# Reading the interface of a minibinder for an RHS repeat protein

The starting design is a 91-residue helical minibinder that lays helices 3 and 4, and the loop between them, across the strands of its target, an RHS repeat protein from the Patescibacteria group.

Target sequence: MNRDMPPTGDNSENQGETEANFEIYTAPEITEGIQENIKTTENGQPLKKEITDTNGNVIYRESQWYQQDQEPAPDTLAGHRQQFFGYDDQGRQIEELGQTLSTQKGDSKHENQWRINTKYGEGESKIQTGIIESGADAGHAWRITRDVYKDFGNGRRILIETNEILEQGQNPEKPIAGPVSQKLKFFDGHKWLGDKTKNMQTGEETENLAANVKQLPNWSE

Starting binder sequence: MSLEELLKFKDKPHLTVEDFRRIVREGEKLFERLKKSGLSREEQIEIAKEFVDFFQYLQVHKVPQTMPEAEFDRVLDLHAKFGKEYRKFLK

Backbone model:
Amino acid sequence: MNRDMPPTGDNSENQGETEANFEIYTAPEITEGIQENIKTTENGQPLKKEITDTNGNVIYRESQWYQQDQEPAPDTLAGHRQQFFGYDDQGRQIEELGQTLSTQKGDSKHENQWRINTKYGEGESKIQTGIIESGADAGHAWRITRDVYKDFGNGRRILIETNEILEQGQNPEKPIAGPVSQKLKFFDGHKWLGDKTKNMQTGEETENLAANVKQLPNWSE
Amino acid sequence: MSLEELLKFKDKPHLTVEDFRRIVREGEKLFERLKKSGLSREEQIEIAKEFVDFFQYLQVHKVPQTMPEAEFDRVLDLHAKFGKEYRKFLK
């Protein structure tokens, strides 16, 4: 796990004195050409901060959410998420490092720290792998593979995405390693038309259509 | 979908993005029915609290790391909407 927090010369190392041991990653420095976009609640509490590099790529995102039985305030903060993103020379995302600290009145903290890596192959193929490296769900790992399923020419093609759990059954009541879903994604040139998703455990199929698309095409080869 | 059926999503070990889309859609429908119901004020407060607690639980424990940012924003917006209505009931 890689963090930007500088540990030396800091008395915060006295671990016996704090109930909250959440480590907050240091946000990227704002330099020339780097843009910051901040969203707040109506009463001014933080909701989202994004930092964008000179190429227009988001390199950092920070998100907050609040207990809703009270107005948003620092003491009603229920969760905090930080994400760092890395890109290849073509501006495609290849890396994410993230963490979440979730705090509720009377509940246990729910911390997770994760890493997601994406490798791109020829054409539209890619392999994404992710793992929760530490925290409450440590060891949970997945892989999403995308390939061309059918190519009908003229930009018309269906991509297939398979989502797999990679870890062995850590809890007898949880899914074990294997495919959990397959998604067929329909494209006409640059336009995503929609997808069909199959739940590999139940066989249930669902559709998600793009705006102004009434049905998925039935293309002939 | 009933409130009881919706709340069962807490029991799934991992929720997909498709699960969250369904939860958002069905939650909006149920919340609108709650506002139009003939239920007593006390009944409305209890149900609204269950909605708020449910979405809070999902945000803490069940959000997949693969969730598109727009979908995550949608869940947060809906939770805030439920919270705002819940707080109105308390007054």

On binder helix 4, E69 and D73 face positive charges, while R87 reaches the target loop from Q68 to E71. Binder Q65 rests against target W114 and W142. All structures and outcomes here are computed rather than measured, with binding changes reflecting how a structure prediction model rates each interface. Each mutant is made from the baseline, the best design so far.

## Helix 4 and the loop before it

Problem: Characterise the predicted binding outcome of D73W+R87K.

Solution: Greatly impaired binding is predicted. In the baseline, D73 forms a salt bridge with target K48, and R87 hydrogen-bonds to the target backbone at Q68 and Q70 while pairing with target E71. The mutant cannot be placed reliably, and either substitution could be responsible.

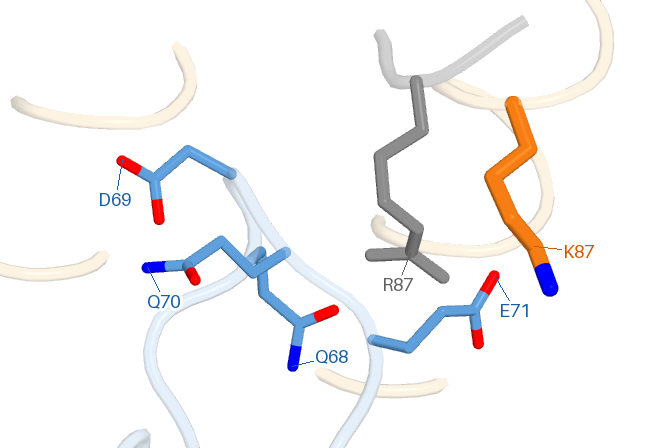
R87K laid onto the baseline pose near target Q68 to E71, with the old side chain gray, the new one orange and target residues blue. Only one of the repeated predictions is pictured each time, with dashes for its possible hydrogen bonds; the description keeps to bonds found in a majority of the models.

Problem: Would swapping the baseline for E69Q+A80P improve the binder?

Solution: No, it is a predicted setback. Binder E69 has salt bridges to target K48, R61 and R81, whereas neutral glutamine only packs against and hydrogen-bonds to R61. Position 80 loses its light touch on target Q68, and the pose shifts. Both the lost charge and a proline within a helix may contribute.

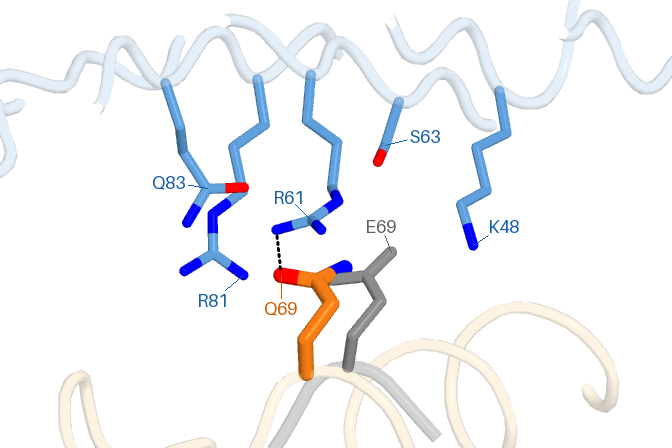
E69Q beside target K48, R61 and R81.

Problem: What is the likely effect of E69L+D73N?

Solution: A large loss in predicted binding. No dependable pose emerges. Both acids that pair with target K48 become neutral, which suggests that this basic patch needs negative partners.

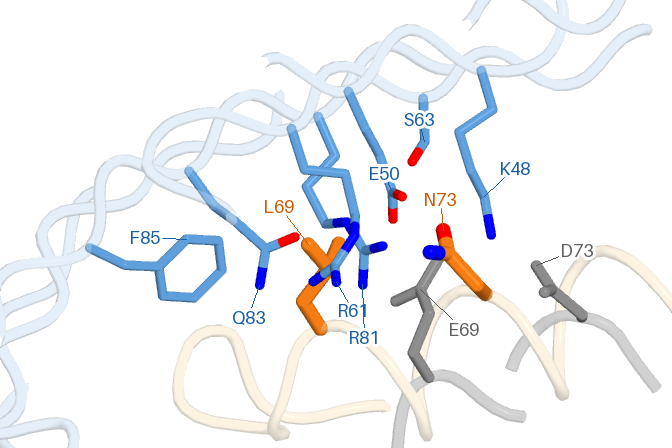
E69L+D73N laid onto the baseline pose near target K48, R61 and R81.

Problem: Does P13E+Q65P make this a weaker binder?

Solution: No, it is predicted to be stronger, and it becomes the baseline. Binder position 13 goes from grazing target P175 to packing against it. P65 lies against target W114 and W142, as the glutamine does. Proline may stiffen the loop while suiting these aromatic rings, but neither substitution is tested alone.

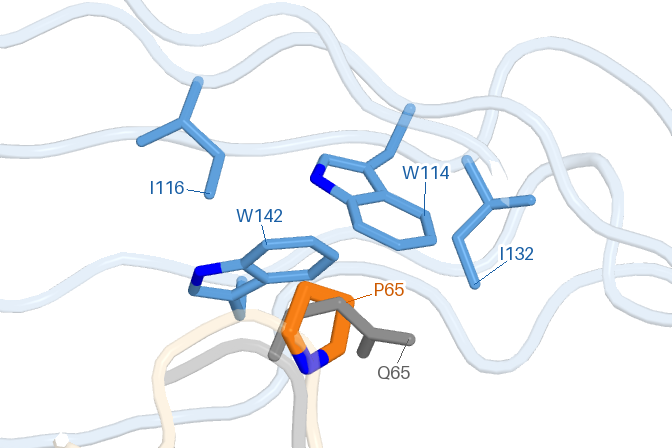
Q65P beside target W114 and W142.

Problem: Could P65R+E69L+F72W cost the binder some of its grip?

Solution: Yes, the modelled grip loosens sharply, leaving no trustworthy pose. The mutant replaces the proline at the target tryptophans, removes the acid at the basic patch, and enlarges the ring lying against target W65 and R81. Lost charge pairing and crowding are both plausible causes.

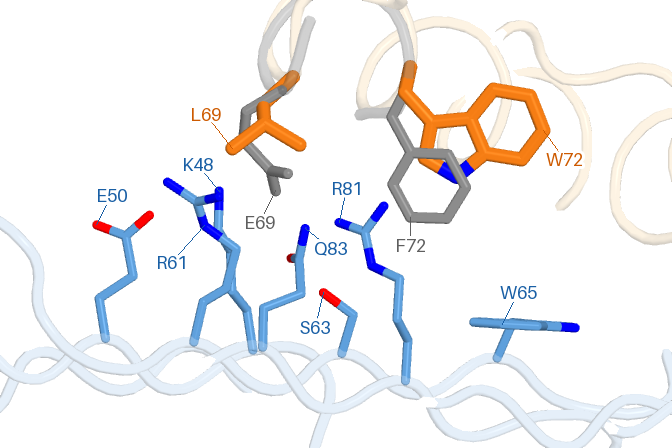
E69L+F72W laid onto the baseline pose near target K48, R61, W65 and R81.

Problem: Characterise the predicted binding outcome of D73Y.

Solution: Predicted binding is severely impaired. Tyrosine packs against target K48 and S63 and hydrogen-bonds to the latter, but the salt bridge to K48 disappears, as does one between binder D77 and target K39. Added packing apparently cannot replace charge pairing here.

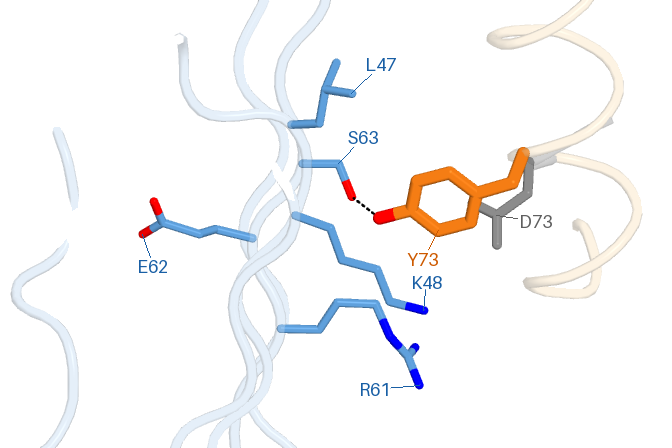
D73Y beside target K48 and S63.

Problem: What is the likely effect of G83E?

Solution: A steep drop in binding is expected. Binder G83 just brushes target Q68, and the mutant has no reliable placement. Glycine probably permits a close approach that a long, charged side chain obstructs.

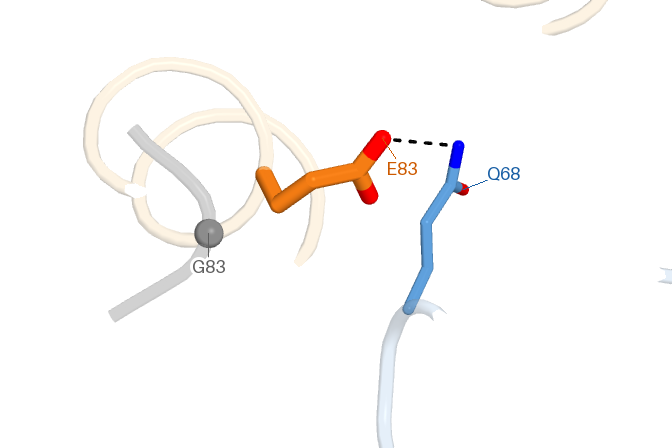
G83E beside target Q68.

## Flanking contacts and aromatic side chains

Problem: Would replacing the baseline with E13A+E18M+V52F improve the binder?

Solution: No, the prediction is a major setback. Binder positions 13 and 52 still meet target P175 and Q68 respectively, but position 18 loses contact with target T197. The pose shifts, and binder R87 gives up a hydrogen bond to target Q68 and packing against target E71. The bulkier F52 may disturb that loop, though its effect is not isolated.

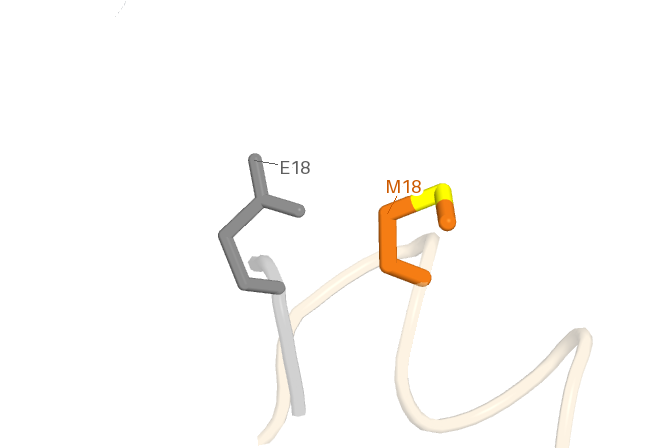
E18M, with the old binder laid onto the new pose and no target residue near enough to draw.

Problem: Does V60K+P65Y+F72A make this a weaker binder?

Solution: No, predicted binding is about unchanged, and the baseline stays. As the pose shifts, binder position 60 moves from target S102 and Q104 to H110. Binder Y65 keeps both tryptophan contacts, reaches target I132 and hydrogen-bonds to target N112. Alanine at 72 surrenders the packing against target W65 and R81. Gains and losses may cancel.

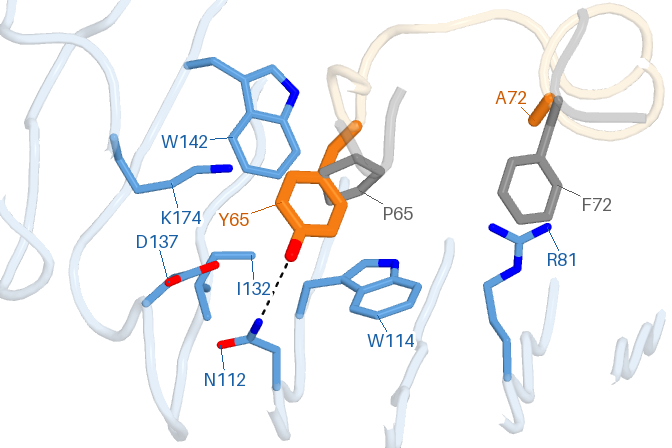
P65Y+F72A among target R81, N112, W114, I132 and W142.

Problem: Could H79Y cost the binder some of its grip?

Solution: No, the computed grip tightens, and H79Y is carried forward. Histidine packs only against target Q68. In a shifted pose, tyrosine also reaches target W65 and hydrogen-bonds to the backbone of target Y66, while its own backbone bonds to Q68. The longer, hydroxyl-tipped side chain seems to suit a site offering both an aromatic neighbour and exposed backbone.

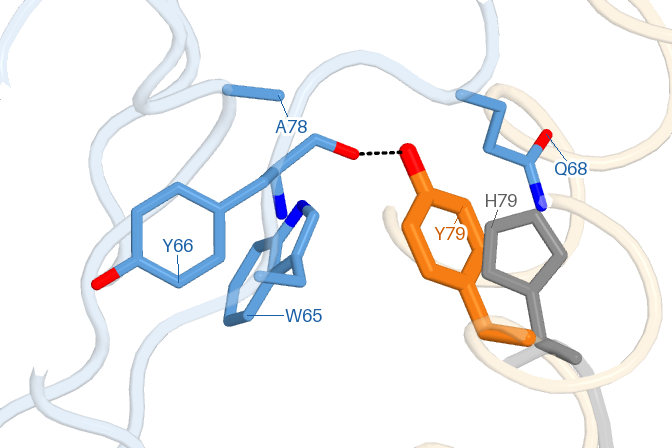
H79Y beside target W65, Y66 and Q68.

## Helix 3 and the surrounding contacts

Problem: Characterise the predicted binding outcome of K62E+E69D+R87I.

Solution: Binding is predicted to be heavily impaired, and the pose is different. Binder position 62, previously skimming target E173, now hydrogen-bonds to target N163 and S181 but lies near the like charge of target E161. Binder D69 leaves target K48 and R61 for H110 and acidic D137, and I87 has no lasting contact. The new bonds apparently cannot offset the losses at both ends of helix 4.

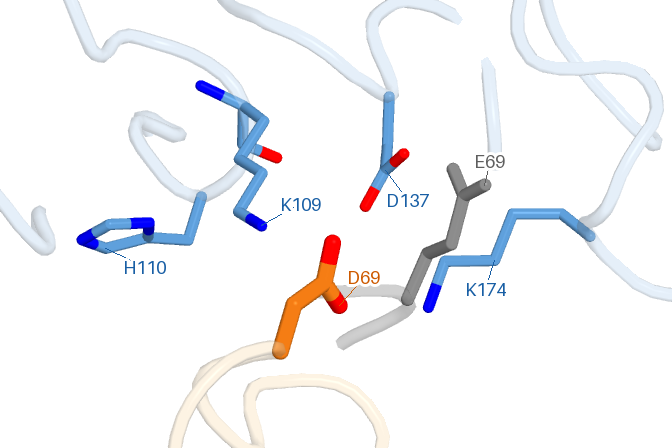
E69D near target H110 and D137, with the old binder laid onto the new pose.

Problem: Would swapping the baseline for V60F+E69D+G83A improve the binder?

Solution: No, it is a large predicted setback, without a credible pose. Aspartate keeps the charge at 69 but may fall short of target K48 and R61. Extra bulk at binder 60 and 83, beside target H110 and Q68 respectively, could also be responsible.

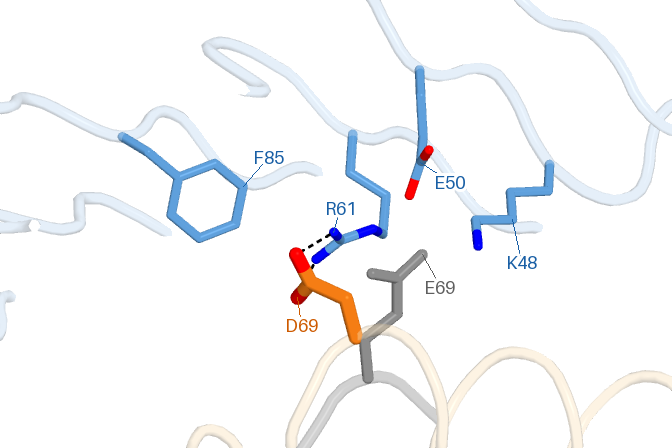
E69D with target K48, E50 and R61.

Problem: What is the likely effect of V60G+A80N+K88D?

Solution: A gain in predicted binding, making this mutant the baseline. Binder position 60 trades packing against target H110 for a backbone hydrogen bond to target S102. Binder N80 newly grazes target L47, while position 88 still has no steady partner. Elsewhere, binder Q56 gains a bond to the backbone of target Q68. Glycine may let helix 3 settle closer, but the credit belongs to the whole set.

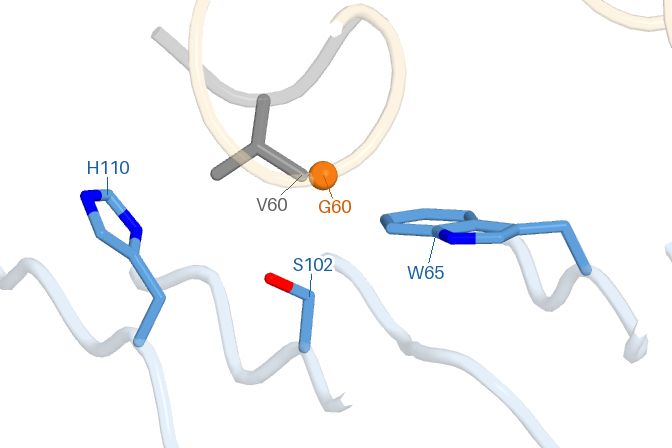
V60G beside target W65, S102 and H110.

Problem: Does Y57V+P65D+R87Y make this a weaker binder?

Solution: Yes, it is predicted to be far weaker, and its placement is uncertain. Baseline Y57 hardly meets target Q104, so the other substitutions are likelier causes. P65D brings a charge to the target tryptophans, and R87Y removes the positive partner of target E71.

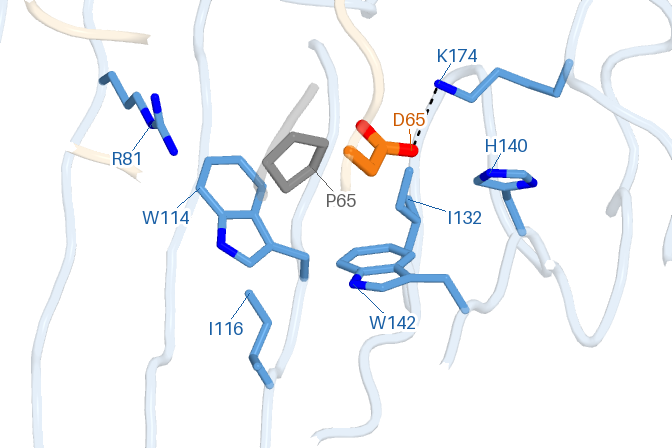
P65D with target R81, W114 and W142.

Problem: Could E18L+P65A+Y79F cost the binder some of its grip?

Solution: Yes, the predicted grip loosens greatly. The pose shifts, and binder position 18 loses already faint contacts. Alanine at 65 keeps target W114 but loses W142 and the backbone hydrogen bond to target R81. Binder F79 only brushes target Q68, lacking tyrosine's hydrogen bonds and packing. This suggests roles for the proline ring and tyrosine hydroxyl without separating them.

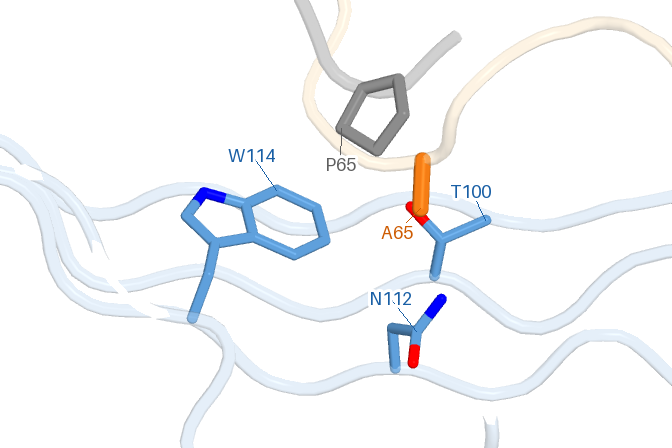
P65A near target T100, N112 and W114, with the old binder laid onto the new pose.

## The whole interface

The best design carries P13E+V60G+Q65P+H79Y+A80N+K88D. It is predicted to bind far better than the start, with a confidently modelled interface.

Final binder sequence: MSLEELLKFKDKEHLTVEDFRRIVREGEKLFERLKKSGLSREEQIEIAKEFVDFFQYLQGHKVPPTMPEAEFDRVLDLYNKFGKEYRDFLK

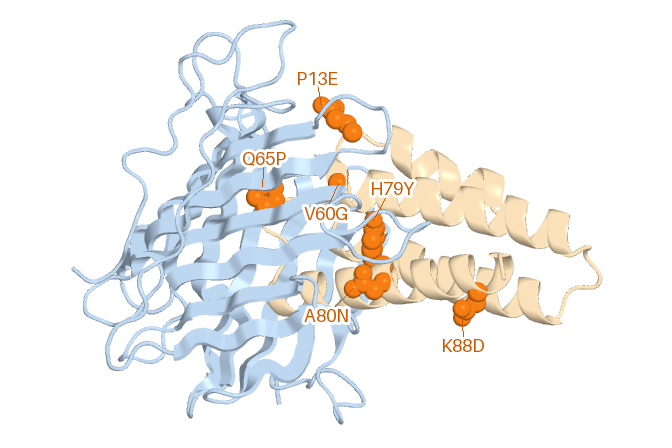
The final complex, with the target pale blue, the binder pale orange and side chains that differ from the start as orange spheres.

The predictions favor acids facing the target's basic patch: binder E69 and D73 at target K48 and R61, supported by binder D77 at target K39. Along the target stretch from W65 to E71, they favor a binder with tyrosine at 79, glycine at 83 and arginine at 87, combining aromatic packing, a close approach and hydrogen bonds to backbone. A ring at binder 65 appears to suit target W114 and W142, and glycine at 60 allows a backbone bond to target S102.

The evidence is cleanest at binder positions 73, 79 and 83, each changed alone, while the other preferences rest on combined substitutions or modelled contacts. The predictions argue against neutralising or shortening E69, trading the charge of D73 for bulk, enlarging G83, replacing R87 or placing a charge at 65.